The starting design is an antibody Fv set against a dinitrogenase iron-molybdenum cofactor biosynthesis domain-containing protein from Methanomassiliicoccales, possibly just one domain of it.

Target: MEADKPRMTLDGYYHWISVNGERYEMDVIIHRDGSVTERFEELSIPYKYGFHIPLSEAELDFLKQEKPKKVIIGCGYKGMMDLTLGAKEFMKSFDYVAKTTQDAIQIINEGKEQDFVAIMHVKC

Starting Fv: VH: QVQLVESGGVVVQPGGSLRLSCAASGFTLDGGSMHWVRQAPGKGLEWVSLIVLLVDAAHYSDSVKGRFTISRDNSKNSLYLQMNSLRTEDTALYYCAKTPPYSPSGGGFHAWGQGTLVTVSS VL: QSVLTQPPSASGTPGQRVTISCSGSSANIGRASVNWYQHLPGTAPKLLIYSNNKRPSGVPDRFSGSKSGTSASLAISGLQSEDEADYYCAAWDEDGNLVFGGGTKLTVL

Backbone model:
Amino acid sequence: MEADKPRMTLDGYYHWISVNGERYEMDVIIHRDGSVTERFEELSIPYKYGFHIPLSEAELDFLKQEKPKKVIIGCGYKGMMDLTLGAKEFMKSFDYVAKTTQDAIQIINEGKEQDFVAIMHVKC
Amino acid sequence: QVQLVESGGVVVQPGGSLRLSCAASGFTLDGGSMHWVRQAPGKGLEWVSLIVLLVDAAHYSDSVKGRFTISRDNSKNSLYLQMNSLRTEDTALYYCAKTPPYSPSGGGFHAWGQGTLVTVSS
Amino acid sequence: QSVLTQPPSASGTPGQRVTISCSGSSANIGRASVNWYQHLPGTAPKLLIYSNNKRPSGVPDRFSGSKSGTSASLAISGLQSEDEADYYCAAWDEDGNLVFGGGTKLTVL
Repeated sequence: MEADKPRMTLDGYYHWISVNGERYEMDVIIHRDGSVTERFEELSIPYKYGFHIPLSEAELDFLKQEKPKKVIIGCGYKGMMDLTLGAKEFMKSFDYVAKTTQDAIQIINEGKEQDFVAIMHVKC
Repeated sequence: QVQLVESGGVVVQPGGSLRLSCAASGFTLDGGSMHWVRQAPGKGLEWVSLIVLLVDAAHYSDSVKGRFTISRDNSKNSLYLQMNSLRTEDTALYYCAKTPPYSPSGGGFHAWGQGTLVTVSS
Repeated sequence: QSVLTQPPSASGTPGQRVTISCSGSSANIGRASVNWYQHLPGTAPKLLIYSNNKRPSGVPDRFSGSKSGTSASLAISGLQSEDEADYYCAAWDEDGNLVFGGGTKLTVL
């Protein structure tokens, strides 16, 4: 039996995101149980092209344990965080969406799916 | 192997509209960003617009905001620029350009087309 | 008026070293990397330098780039007649716009 997940209320703007009133000034993961941790983007540094660190498959292995019904990816307020080819391949096993971070916030706040993991980039 | 080919540049009157196309080959429109960059006669390069291919997010220079719309059609592997309310200062050679596949703002433009000429004149 | 300032022209003789400056601000070069493009009139621009100092495949190592503070520089050593072209620096600004320098016409004498 799946435990009730707390209802989520998000807000944010360039350089930050707020999750249930708690403000984060770095990229975050919102886990299936509603807990929030810092994105460990260092795992994607080897996949860097130019100046941007993408979201790579090296960061995604935790999804195999959590097995959320949906994965929501906030790709930055201007959409500038891309996924590597390996990340796109990895994500084929999941029902996921990639949006600007503002649109991802809106999807979460609408609350149509409460069984999710979110990976939220708070810069461009 | 990567190729970009622009088309649609013609002579048009001020206040008119025009749609430019950029046909892509050798890659799919699924990562990085695509851009329009223009060069007016006797002037330097000027960035016009971009679209981030993963999320379909569009951005515009202040000089074209509200008049131009960038879009793409993955089934035709093509990028478009809809230009409305054209002004004489929009006269330029228009290039499309592409960043690397997972770097929408980094790595520079590794691929460019040869350009299509738009002339806005009475 | 270009946001990034380049000299409008530069010249050198074959074999010499030439530098082309690009001056910006904390809103662009001070926070973002610089790319350089070579543009031969009648052709598409070509990426010459990215990430301040990296060369794409096929660009000779006599082309080099550097960045210090809010300024960048392109250096061309061993100048050759085919280096005669327009050269543009480019960087992202804090608003997410791409900005180009005004361009430098390099003449090989």

Nothing here is measured in a lab: every structure is predicted, and each effect is judged from the modelled interface. Heavy-chain residues carry H:, light-chain residues L:, and target residues no prefix. Numbering is sequential along each chain, not an antibody scheme.

The heavy chain makes most of the initial contact. In CDR-H2, H:Leu50 and H:Val52 rest on Met80, H:Leu54 and H:Val55 lie against Ala98 and its surroundings, and H:His59 hydrogen-bonds to the Lys78 backbone. CDR-H3 reaches Tyr49, His52, Met80 and Asp82. Backbone hydrogen bonds run from H:Asp30 to Lys88, H:Gly32 to Asp82 and L:Asp95 to Lys78.

Round 1 puts aspartate in place of H:Leu29 and phenylalanine in place of L:Asn97. Predicted affinity increases greatly, and this becomes the running best. Neither old residue has a stable contact. The aspartate only grazes Lys88, whose charge may suit it, and the phenylalanine finds no lasting partner. Elsewhere, L:Ala32 settles on Phe51. These modest changes do not explain so large a gain.

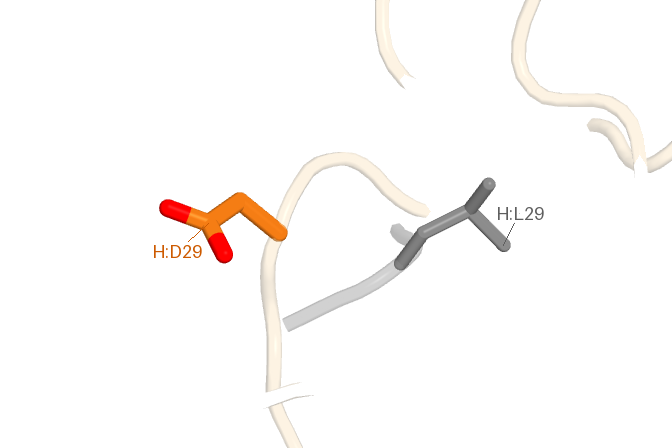
Aspartate in place of H:Leu29, with the old side chain gray and the new one orange; target residues, blue in these close-ups, are too distant to appear here. Only one of the repeated predictions is pictured each time, with dashes for its possible hydrogen bonds; a bond that most other predictions lack is treated as absent in the text.

Round 2 tries serine in place of H:Gly32 and alanine in place of H:Pro100. The predicted effect is strongly negative, and both are dropped. The original residues make backbone hydrogen bonds to Asp82 and Tyr49, respectively, whereas the variant cannot be placed reliably. Glycine allows unusual backbone angles and proline restricts them, so either mutation could disturb a loop shape that those bonds need.

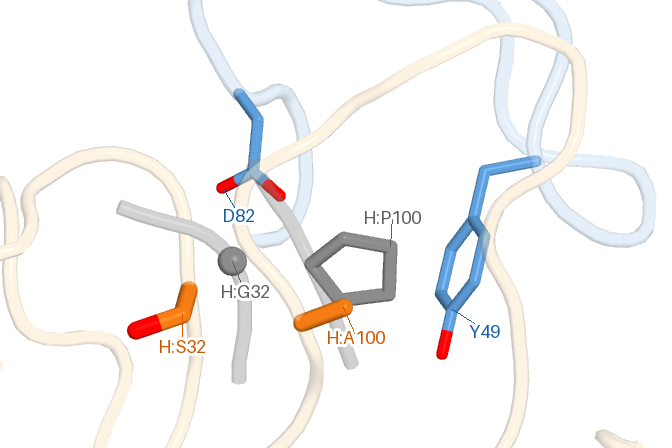
Serine in place of H:Gly32 and alanine in place of H:Pro100, with Tyr49 and Asp82.

With asparagine in place of H:Asp30 and isoleucine in place of H:Leu54, round 3 sees the modelled interface deteriorate, and the running best stands. Asparagine turns a faint touch on Lys88 into a backbone hydrogen bond, and isoleucine keeps leucine's contacts with Asp82 and Ala98. The contacts leave the decline unexplained.

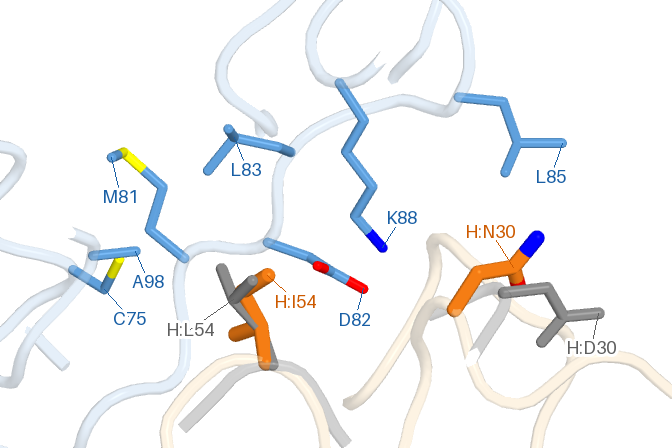
Asparagine in place of H:Asp30 and isoleucine in place of H:Leu54, amid Asp82, Lys88 and Ala98.

Round 4 brings aspartate in place of both H:Ser103 and L:Ser33. Predicted affinity is essentially unchanged, and neither is kept. H:103 loses its slight contact with Tyr49, while L:33 goes from brushing Gly50 to brushing Tyr49 as well. Neither carboxylate finds a firm partner in this model.

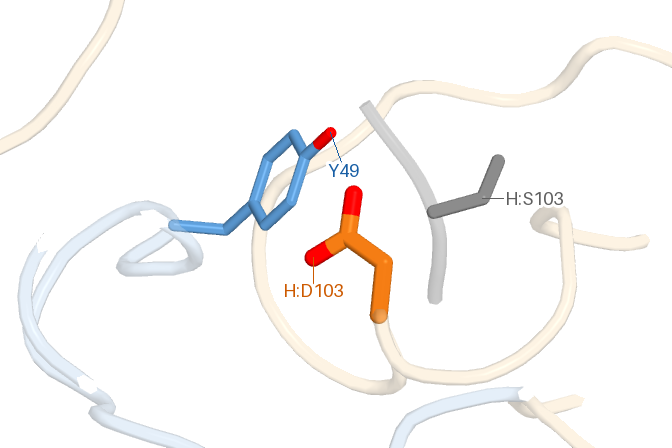
Aspartate in place of H:Ser103 near Tyr49, with the old binder laid onto the new pose.

In round 5, tyrosine goes in place of H:Val55 and valine in place of H:Thr99. The predicted effect is negative, so the pair is discarded. The Fv adopts a different pose: H:55 leaves Cys75, Gly79 and Lys99 for Glu57 and Ala58, and H:99 trades a light touch on Tyr49 for one on Glu42. The ring may be too bulky for valine's niche, though the other mutation could also drive the move.

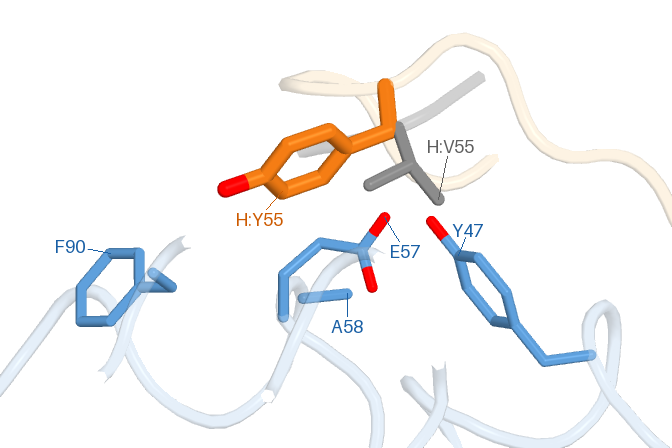
Tyrosine in place of H:Val55 near Glu57 and Ala58, with the old binder laid onto the new pose.

Round 6 combines lysine in place of H:Gly31, methionine in place of H:Gly106 and asparagine in place of L:Ser33. The modelled interface deteriorates sharply, and none is retained. Beforehand, H:Gly31 skims Asp82 and Lys88, H:Gly106 skims Tyr49, and L:Ser33 skims Gly50. Afterwards, no trustworthy pose emerges. Long side chains at the glycine sites may crowd the target or reshape the loops.

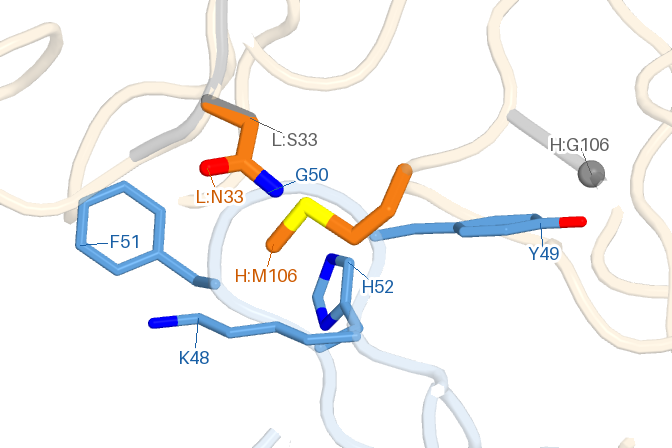
Methionine in place of H:Gly106 and asparagine in place of L:Ser33, laid onto the earlier pose beside target residues Lys48 to His52.

Round 7 uses phenylalanine in place of L:Arg31 and glycine in place of L:Ser33. Predicted affinity increases, giving a new running best. Like the arginine, phenylalanine lies against Phe51, and a neutral ring is plausibly the better partner for that aromatic side chain. Glycine gives up the marginal Gly50 contact, and H:Ser105 gains one with Met80. Either mutation may carry the benefit.

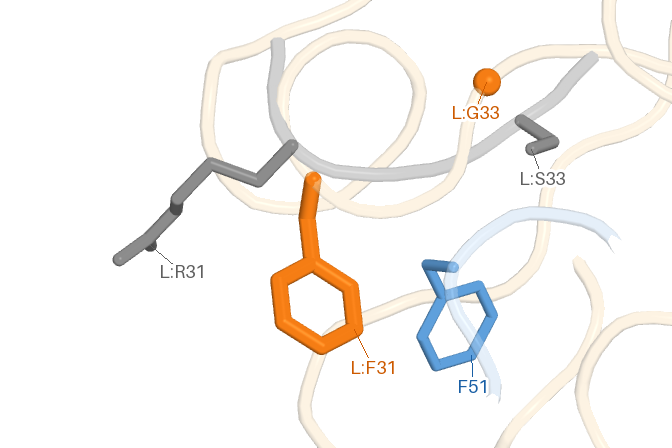
Phenylalanine in place of L:Arg31 and glycine in place of L:Ser33 near Phe51, with the old binder laid onto the new pose.

Round 8 pairs aspartate in place of H:Ser103 with proline in place of L:Glu94. The modelled interface improves, and both carry forward. The aspartate keeps serine's contact with Tyr49 and adds a hydrogen bond to the Gly50 backbone. L:94, formerly just within reach of Tyr14 and Cys124, now makes a backbone hydrogen bond to Lys78, while L:Asp95 loses its own. L:Phe97 also meets Lys78, L:Trp92 meets Met80, and H:Val52 meets Gly79. The same aspartate brought no gain in round 4, so either its value depends on the surrounding light-chain residues or the proline supplies the improvement.

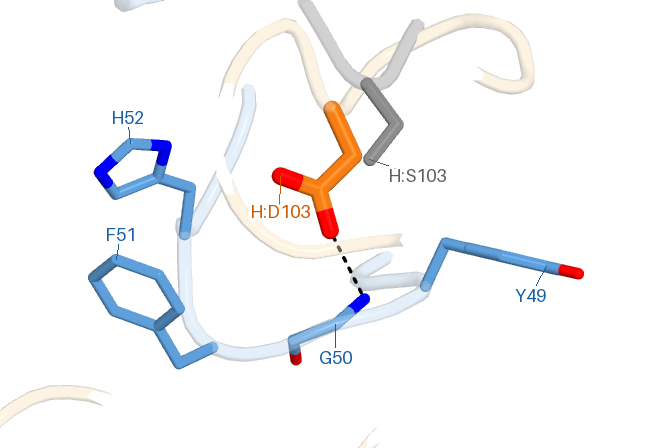
Aspartate in place of H:Ser103, beside Tyr49, Gly50, Phe51 and His52.

Arginine in place of both H:Ala57 and H:Asp103 makes up round 9. Predicted affinity decreases steeply, and the running best is unchanged. The alanine sits at the fringe of Lys78, Gly79 and Thr100, and the aspartate holds Tyr49 and Gly50. With the arginines, the model finds no dependable placement. Bulk and positive charge near Lys78 could be responsible, as could the loss of a hydrogen-bond acceptor at H:103.

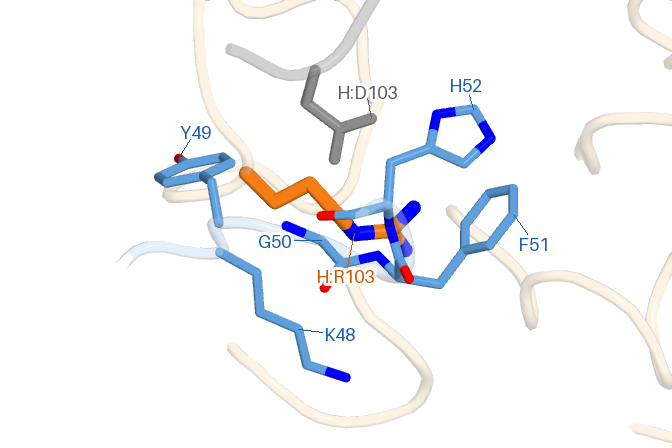
Arginine in place of H:Asp103, laid onto the earlier pose beside target residues Lys48 to His52.

Round 10 tests phenylalanine in place of H:Asp30 and tyrosine in place of H:His59. The predicted effect is neutral, and neither is adopted. H:30 remains at the edge of Lys88, and tyrosine reproduces histidine's packing and hydrogen bond at Lys78. New contacts, including H:Tyr102 with Leu83 and Leu85, seem to offset losses at Gly79 and Phe51.

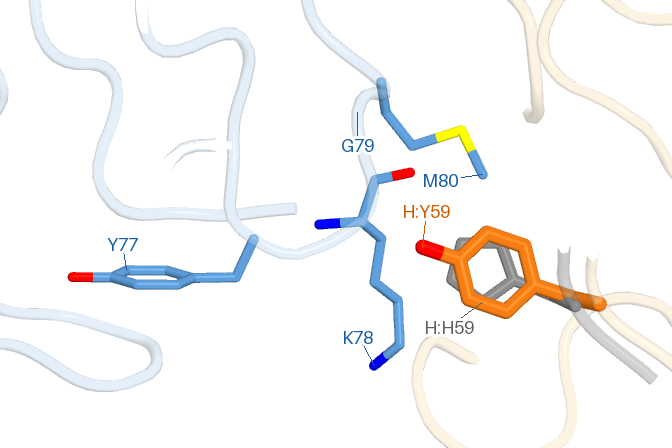
Tyrosine in place of H:His59, with Tyr77, Lys78, Gly79 and Met80.

Round 11 introduces leucine in place of H:Met34, isoleucine in place of H:Val55 and phenylalanine in place of L:Trp92. The predicted effect is positive, and all three join the running best. H:34 has no stable target contact before or after. Isoleucine keeps Cys75 and Lys99 and exchanges Gly79 for Ala98 and Thr100, suggesting that this niche accepts a little more aliphatic bulk, if not a tyrosine. L:Phe92 keeps Phe51 and Cys124 and swaps Met80 for His52. H:Tyr102 gains Leu83 and a hydrogen bond to the Leu85 backbone, while H:Val52 lets go of Gly79 and Met80. The credit cannot be divided among the mutations.

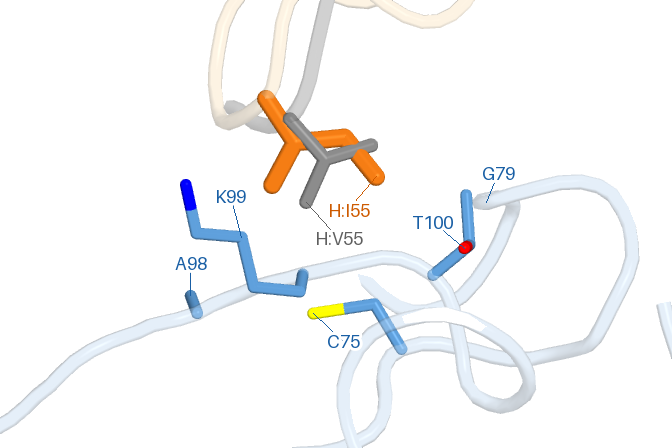
Isoleucine in place of H:Val55, among Cys75, Gly79, Ala98, Lys99 and Thr100.

Round 12 sets phenylalanine in place of H:Asp30 and asparagine in place of H:Asp103. Predicted affinity decreases, and both are left behind. Phenylalanine firms up a weak contact with Leu85. However, H:Asp103 by now hydrogen-bonds to the backbone of Gly50, Phe51 and His52, and asparagine merely leans on Tyr49. A carboxylate can accept bonds from successive backbone NH groups better than an amide can. Since H:Phe30 appeared tolerated in round 10, H:103 is the likelier cause.

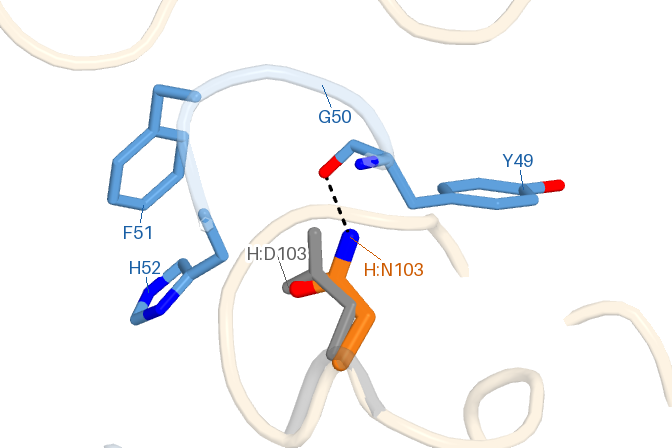
Asparagine in place of H:Asp103, next to Tyr49, Gly50, Phe51 and His52.

For round 13, leucine stands in place of H:Pro104 and aspartate in place of L:Phe31. The modelled interface deteriorates, and the running best stays. The pose shifts, with H:104 leaving His52 and Met80 for a glancing contact with Leu85. L:31 goes from resting on Phe51 to merely brushing it, Lys48 and Gly50. Losing proline's rigidity and putting charge beside an aromatic ring could each contribute.

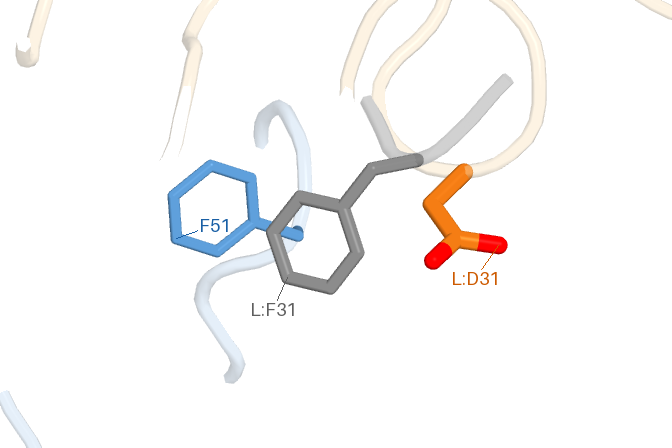
Aspartate in place of L:Phe31 near Phe51, with the old binder laid onto the new pose.

Round 14 has serine in place of H:Asp30 and arginine in place of H:Asp103. The predicted effect is negative, and neither is kept. Serine stays peripheral to Lys88. Arginine lies on Tyr49 without aspartate's bonds to the target backbone, as expected of a side chain that donates hydrogen bonds rather than accepting them. H:Tyr102 also slips from Leu83 and Leu85 toward Tyr47 and Asp82. The resemblance to round 12 again points to H:103.

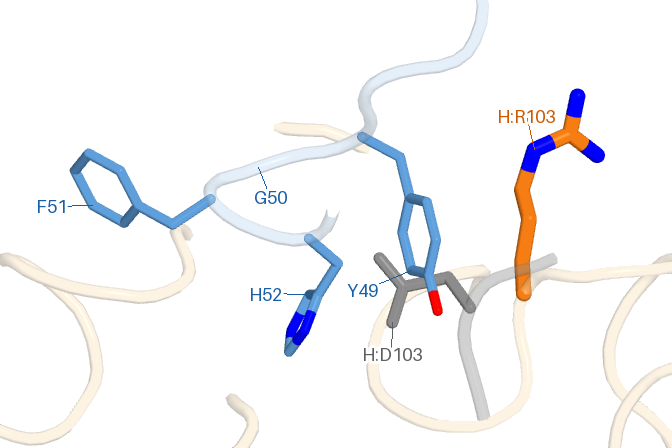
Arginine in place of H:Asp103, alongside Tyr49, Gly50, Phe51 and His52.

The overall best is the round 11 design, which accumulates the mutations of rounds 1, 7, 8 and 11. Its interface is confidently modelled, and its predicted affinity is far above that of the start.

Final Fv: VH: QVQLVESGGVVVQPGGSLRLSCAASGFTDDGGSLHWVRQAPGKGLEWVSLIVLLIDAAHYSDSVKGRFTISRDNSKNSLYLQMNSLRTEDTALYYCAKTPPYDPSGGGFHAWGQGTLVTVSS VL: QSVLTQPPSASGTPGQRVTISCSGSSANIGFAGVNWYQHLPGTAPKLLIYSNNKRPSGVPDRFSGSKSGTSASLAISGLQSEDEADYYCAAFDPDGFLVFGGGTKLTVL

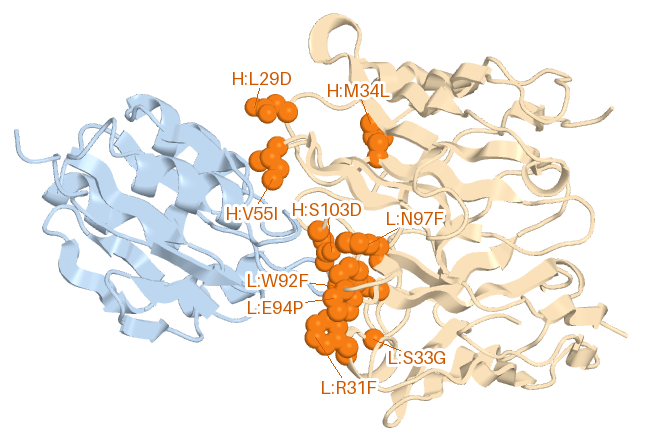
The whole final complex, with the target pale blue, the binder pale orange and side chains that differ from the start as orange spheres.

Because the mutations came in groups, the preferences of this target are inferred. The predictions favor aspartate at H:103, facing the backbone from Gly50 to His52, and aromatic rings at L:31 and L:92 against Phe51. They favor aliphatic side chains in CDR-H2: H:Leu50 on Met80, H:Leu54 on Asp82 and Leu83, and H:Ile55 between Cys75 and Thr100. H:Tyr102 covers Pro54, Leu83 and Thr84. Lys78 is held by histidine or tyrosine at H:59, the L:Pro94 backbone, L:Phe97 and a salt bridge from L:Asp95, while Lys88 pairs with H:Asp29.

The predictions also favor keeping H:Gly31, H:Gly32, H:Gly106, H:Pro100 and H:Pro104, which probably shape the contacting loops. They weigh against asparagine or arginine at H:103, arginine at H:57, a large ring at H:55 and an acid at L:31.